User: The target is the bacterial Type IV CRISPR-associated protein Csf3.

Target sequence: MEPLRIEWQLSGPWCPPHGGIHLDGLIAWAVKEEALRSASSDTHAIDYETIISDLPFEKHESPEGWCWKASKLEVLGYQGQERRYLTAKTPVVDMALAIGRRVVEEKGGSTIDTVRGLGKNAALYYTLEHAQGFQAFCIGDHDALSELLEEIQAIGVKTRLGHGSLRPYDDGRLFRISIDEAAHEKWKRRNAPERLIEDMFPIVGSIQPPYWKPTGYCWAPF

Starting binder sequence: SAEKEWMRNMAEIYQDIVMAHERNPLTRDDLERLVREGMEKRGLKSEEDFERFLKHLRKKLFRE

The predicted pose of the binder on its target:
């Protein structure tokens, strides 16, 4: 287990989930995808709770609960946001993808679990964010993480619409991973069972994958 | 305890505001009003808590 920094580049805008994306949630998704490929004939037999119970991160334990030592993804080179509205001319299939299947891809926030109010005279929209990329920090197994990171081609919600696609580095990889001693402090920038840093705020959320199923109250960074 | 009750109240206000914003984008004035109303409904009177909560939500919703 080493202090690690992981980074990605975006090739275009991405759709941020409410609550952001946790690195351990992203890695749990990668573990699931690898298991799906390996179990080509019987995907219903996969026990996802067991598969994601042993991620390649160090644990942080406390009397109030435990979490993985893996931060949220931090946006790099933020450039702005735009809204895209769904109209009466929007095809039903595209509207369904934007609303009812928000949790199809890796889901980093509790709000993508809800479609409450979307079918009632409300304007339907989603946010596209323009940025250069992401970084995240963890205490983890470098080689295990490097293998799992190969599974990740896009980050965010609505990736089936082409959003959140990653741009390759010169070596053809979609990520960089390096030892970074700052990870000893920066992994704490996450939902947590206790105040890990001075400025934290209570939310309804999760402290472990899956993050789309909020389990109670926890602390979140500002 | 009092801390757990405060934590629950603030988290519920946060959840309500986020869901309203997803349904229809809030203005910054809407956000300030909804934070104030949510705290008043629950008997929360701290101006310091109001300012911290509003700052947090502006950062989350508007990237301020």

All structures and outcomes discussed here are computed predictions, not laboratory measurements.

What happens when the binder takes E3Y, A11S and Q15D together?

Model: This variant is a far poorer predicted binder than the starting design, which remains the reference. In the binder's first helix, A11 originally rests against target I203 and Y217, while E3 and Q15 only graze the target. The variant cannot be placed reliably. Adding polarity near a hydrophobic surface may hurt, but no single edit can be blamed.

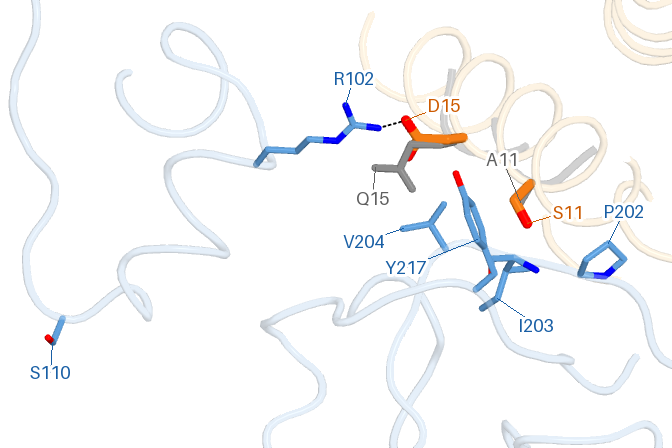
A11S and Q15D near target I203, V204 and Y217, with old side chains gray, new ones orange and target residues blue. In every panel, a dashed line is a polar contact in that particular model; some don't hold up in repeat predictions, and the text doesn't count them.

User: What about M19Y?

Model: It is predicted to be tolerated, with no real change, and is not kept. Neither methionine nor tyrosine at this first-helix position makes a lasting contact with the target.

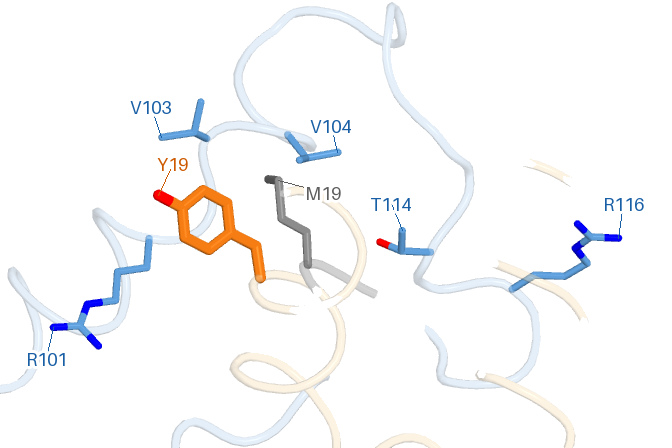
M19Y with target R101, V104 and T114.

User: And Q15L?

Model: Q15L is predicted to strengthen binding greatly and becomes the reference. Glutamine only brushes target V204, whereas leucine nestles against target L97, G100, R101 and V204. The binder shifts, bringing its A11 against target P202 and its E12 against target V104 and G109. A nonpolar side chain probably suits this largely hydrophobic patch better than an amide, which is costly to strip of water.

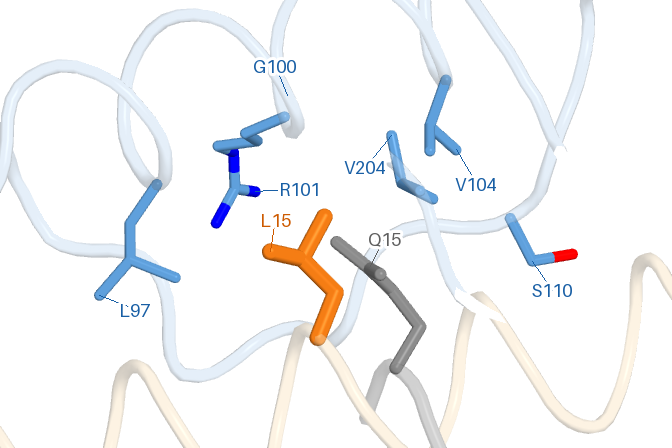
Q15L with target L97, G100, R101 and V204.

User: How does the neighboring D16E fare?

Model: It scores below the reference and is dropped. Aspartate lies against target I112, and the longer glutamate adds contact with target T111 and a hydrogen bond to the I112 backbone. However, binder E12 loses its hydrogen bond to the backbone of target S110, so the new bond may come at the expense of a more useful one.

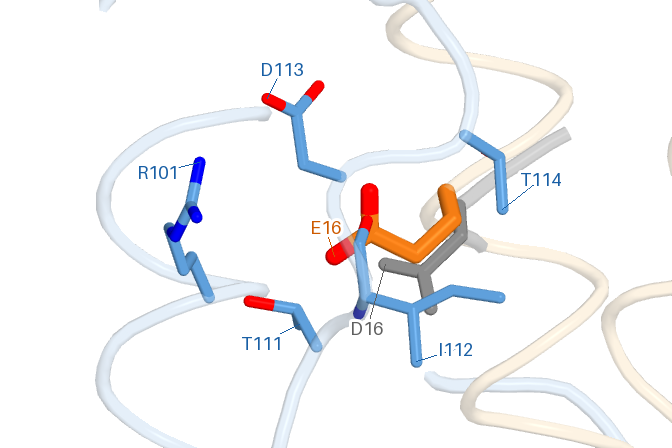
D16E with target T111, I112 and D113.

User: What does H56W do in the third helix?

Model: It is computed to be favorable, and joins L15 in the reference. Histidine touches target F201 and F222. Tryptophan keeps both, extends to target I203, A220 and P221, and hydrogen-bonds to the A220 backbone. The larger ring plausibly covers this hydrophobic surface more fully.

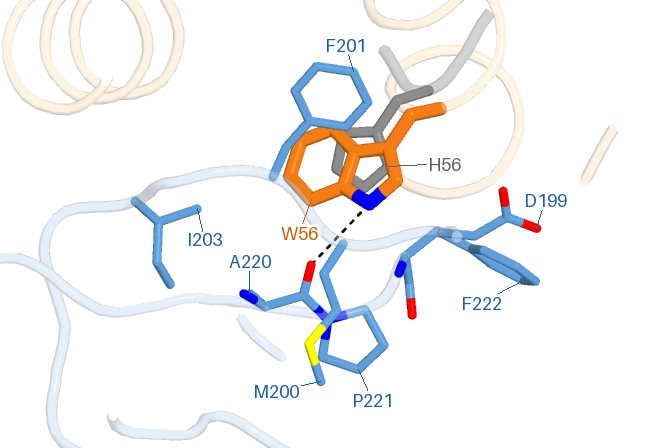
H56W with target F201, I203, A220, P221 and F222.

User: Suppose L15D, M19Q and A20M are combined.

Model: The combination is predicted to weaken binding and is discarded. In the reference, binder L15 and M19 both lie against target L97 and R101, and binder A20 meets target V115. None of the replacements holds a contact, the binder moves, and its E12 loses the bond to target S110. Trading leucine for a charge is a likely contributor, though this variant does not separate the edits.

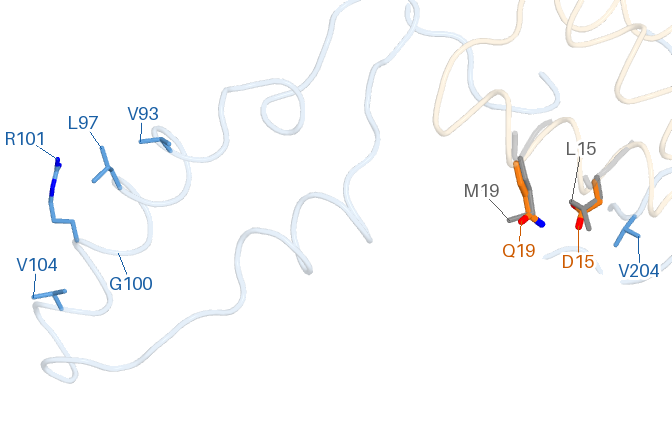
L15D and M19Q with target L97, R101 and V204.

User: What about E37P in the second helix?

Model: It scores level with the reference, which stays. Glutamate only skims target T114, and proline has no persistent contact. Proline often disrupts helices, but no net cost shows here.

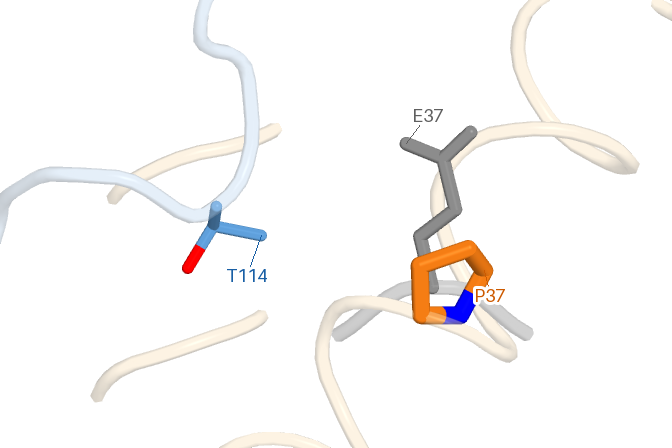
E37P with target T114.

User: How do A11L, E12D and E37K do together?

Model: They are predicted to be severely damaging, so the reference holds. Binder A11 normally fits against target P202, I203 and Y217, E12 bonds to the target S110 backbone, and E37 is peripheral. The variant has no dependable docked arrangement. Leucine may be too bulky, or aspartate too short for the bond, but neither is examined alone.

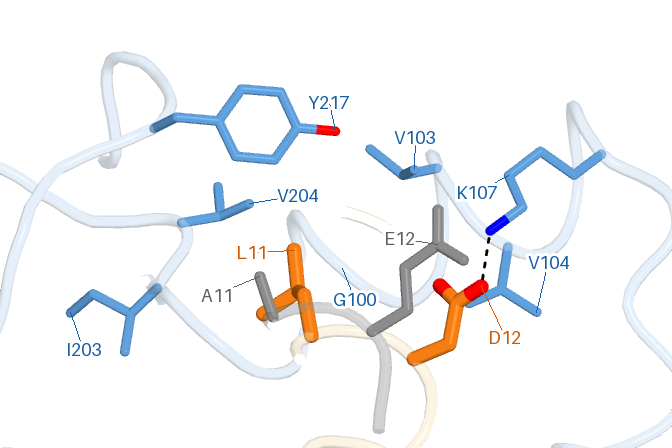
E12D and A11L with target V104, I203 and Y217.

User: And R23M, R33I and K41N?

Model: This set is computed to be unfavorable and is not adopted. At the end of the binder's first helix, M23 retains arginine's contact with target A122 and its backbone bond to target A123, but loses target G119. In the second helix, faint contacts from binder R33 to target L118 and binder K41 to target I112 disappear. Every edit removes a positive charge, which might matter, but these small contact changes do not settle the cause.

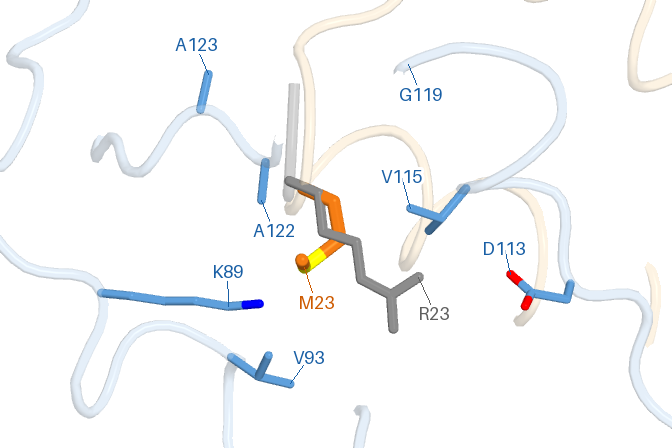
R23M with target G119, A122 and A123.

User: What does A11G do alone?

Model: It makes a poorer predicted binder, so alanine stays. The alanine methyl group sits against target P202, I203 and Y217, which glycine hardly reaches. Removing it probably leaves a gap, and glycine also tends to loosen a helix.

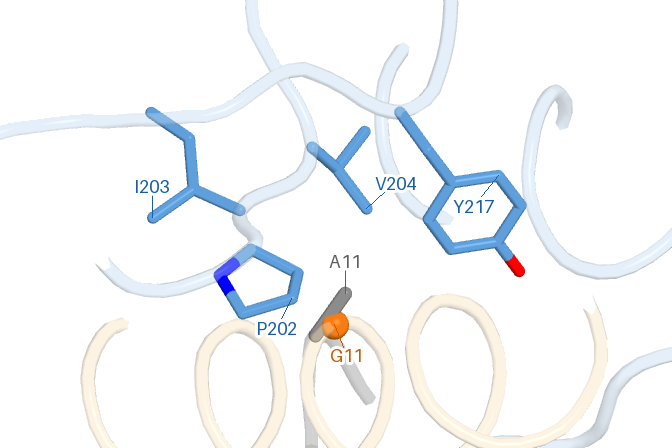
A11G with target P202, I203, V204 and Y217.

User: What about K55R?

Model: Predicted binding is essentially unchanged, and the edit is not kept. This third-helix position stays positively charged, and neither side chain engages the target consistently.

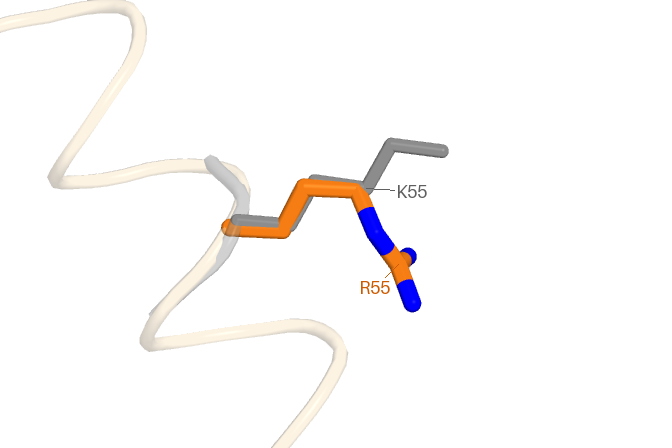
K55R, with no target residue close enough to be drawn.

User: How does D16L compare?

Model: It is predicted to be tolerated, without displacing the reference. Aspartate now only grazes target I112, T114 and V115, and leucine is similarly loose beside target I112, D113 and L118. The charge seems dispensable, and extra hydrophobicity brings no net gain.

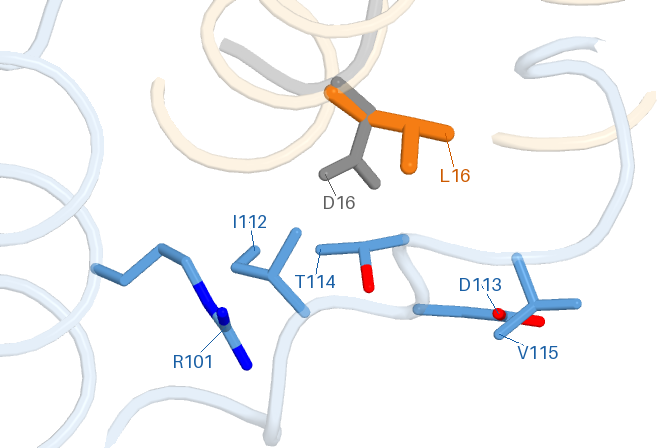
D16L with target I112, D113, T114 and V115.

User: And E22G?

Model: It scores far below the reference and is rejected. Near the end of the binder's first helix, E22 hydrogen-bonds to target H18 and lies against both H18 and L97. Glycine gives these up and only brushes target A123 and Y125, while binder W56 loses its bond to target A220. Lost side-chain contacts and a more flexible helix could both contribute.

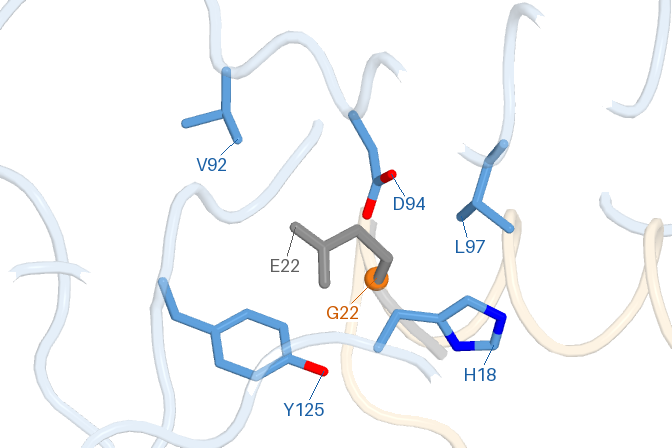
E22G with target H18, L97 and Y125.

User: What happens with L34A?

Model: The effect is computed to be neutral, leaving the reference in place. Leucine in the binder's second helix touches target L118, and alanine does not, so that contact appears expendable. Binder L15, V18 and E22 also lose touch with target L97, at no evident cost.

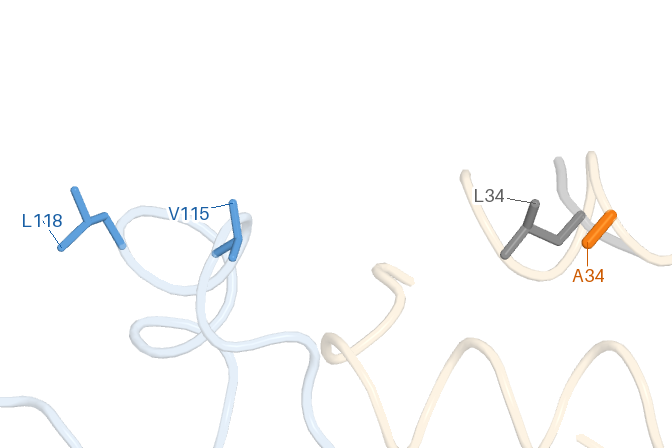
L34A with target V115 and L118.

User: What about H21V, N24Y and P25Y?

Model: Together they are predicted to weaken binding sharply and are set aside. Around the end of the binder's first helix, H21 makes a backbone hydrogen bond to target Y125, and N24 bonds to the backbones of target N121 and A123. V21 and Y24 lose these, although Y24 spreads over target V115, L118, K120, N121 and A122 and makes its own backbone bond to target Y125. Binder Y25 meets target R83 and Y125, as proline does. The added bulk may fail to replace a precise polar fit, but the edits cannot be judged separately.

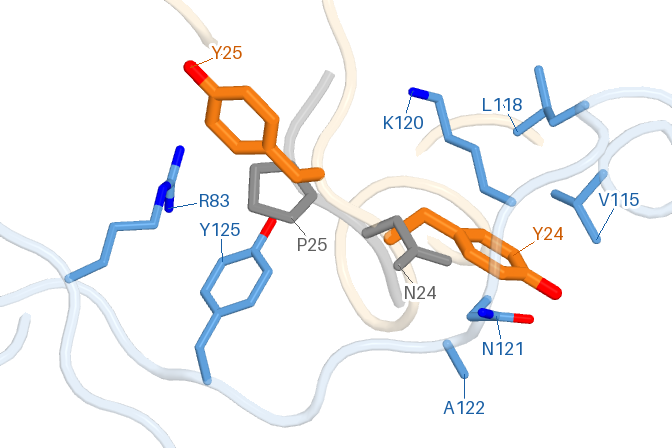
N24Y and P25Y with target R83, L118, N121, A122 and Y125.

User: How about E22L, N24S and R63K?

Model: This variant is a poorer predicted binder and is not carried forward. Binder L22 still touches target H18 and L97 but cannot hydrogen-bond to H18. Binder S24 loses asparagine's bonds to the target backbone, and the backbone bond between binder R23 and target A123 also goes. Near the binder's tail, K63 keeps the salt bridge to target E129 while trading target V75 for Q81. The missing hydrogen bonds are a plausible cause, though none is isolated.

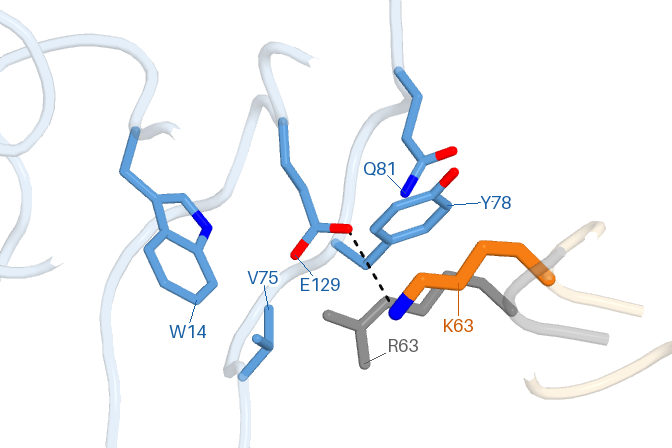
R63K with target V75, Y78, Q81 and E129.

User: What does R52Q do?

Model: It is predicted to be damaging, so the reference stands. Arginine in the binder's third helix leans on target F201, despite lying near the like-charged target R195. Glutamine removes that repulsion but loses F201 and only skims target F222. This suggests that nonpolar contact here matters more than relieving the charge.

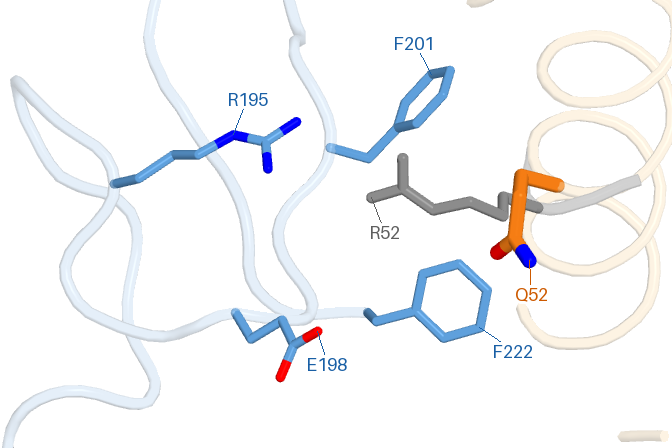
R52Q with target R195, F201 and F222.

User: And R52L, K55R and W56Y together?

Model: They are predicted to be advantageous, and this variant becomes the reference. Binder L52 lies against target F201 and F222 without arginine's repulsion. Binder R55, unlike the lysine, forms a salt bridge with target D199 and touches F222. Binder Y56 keeps target F201, I203 and F222 but gives up P221 and the bond to A220, so that bond appears unnecessary. K55R alone is neutral and the others are not examined singly, so the gain belongs to the combination.

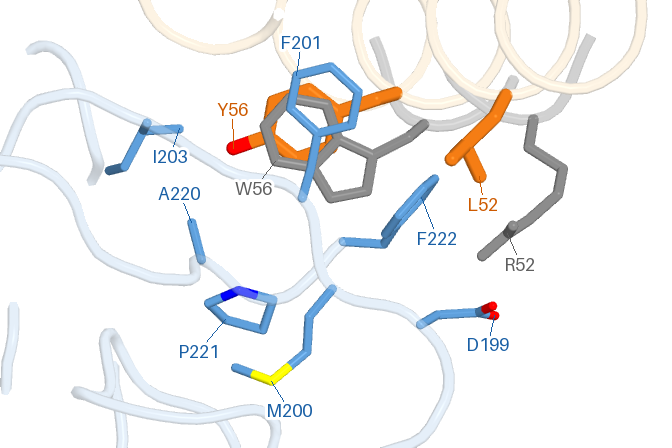
W56Y and R52L with target D199, F201, I203 and F222.

User: Which design is best overall, and what does this target want?

Model: The best carries Q15L, R52L, K55R and H56Y relative to the start. It is a far better predicted binder, with a confidently modelled interface.

Final binder sequence: SAEKEWMRNMAEIYLDIVMAHERNPLTRDDLERLVREGMEKRGLKSEEDFELFLRYLRKKLFRE

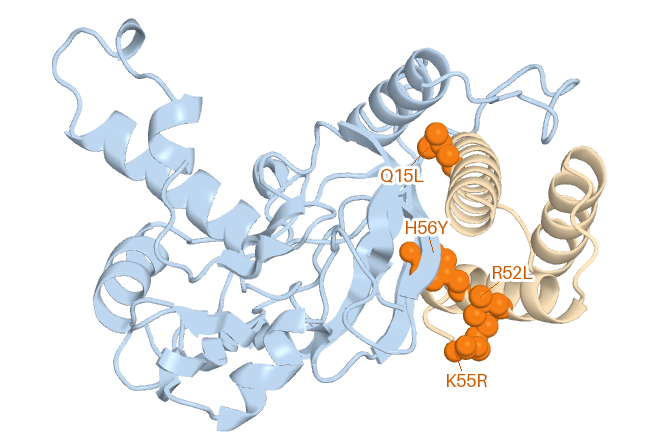
The final complex, with the target pale blue, the binder pale orange and side chains that differ from the start as orange spheres.

The predictions favor nonpolar coverage of two target regions. One is around target L97 and R101, where leucine at binder position 15 gives the largest gain. The other spans target F201 to I203 and Y217 to F222. It suits alanine at binder position 11 and a large aromatic at 56, with L52 and R55 working alongside tyrosine there. Binder W6, M7, M10 and F53 also lie on this surface, though no edit probes them.

The predictions also favor keeping the binder's polar contacts, particularly E22, although its bond to target H18 is absent from the final model. Binder E12 and N24, which bond to the target backbone, look worth preserving too, on the weaker evidence of combined edits.

Edits to avoid are glycine at binder positions 11 and 22, glutamate at 16, glutamine at 52, and probably aspartate at 15. Binder positions 19, 34 and 37 accept the single edits examined, with no predicted gain.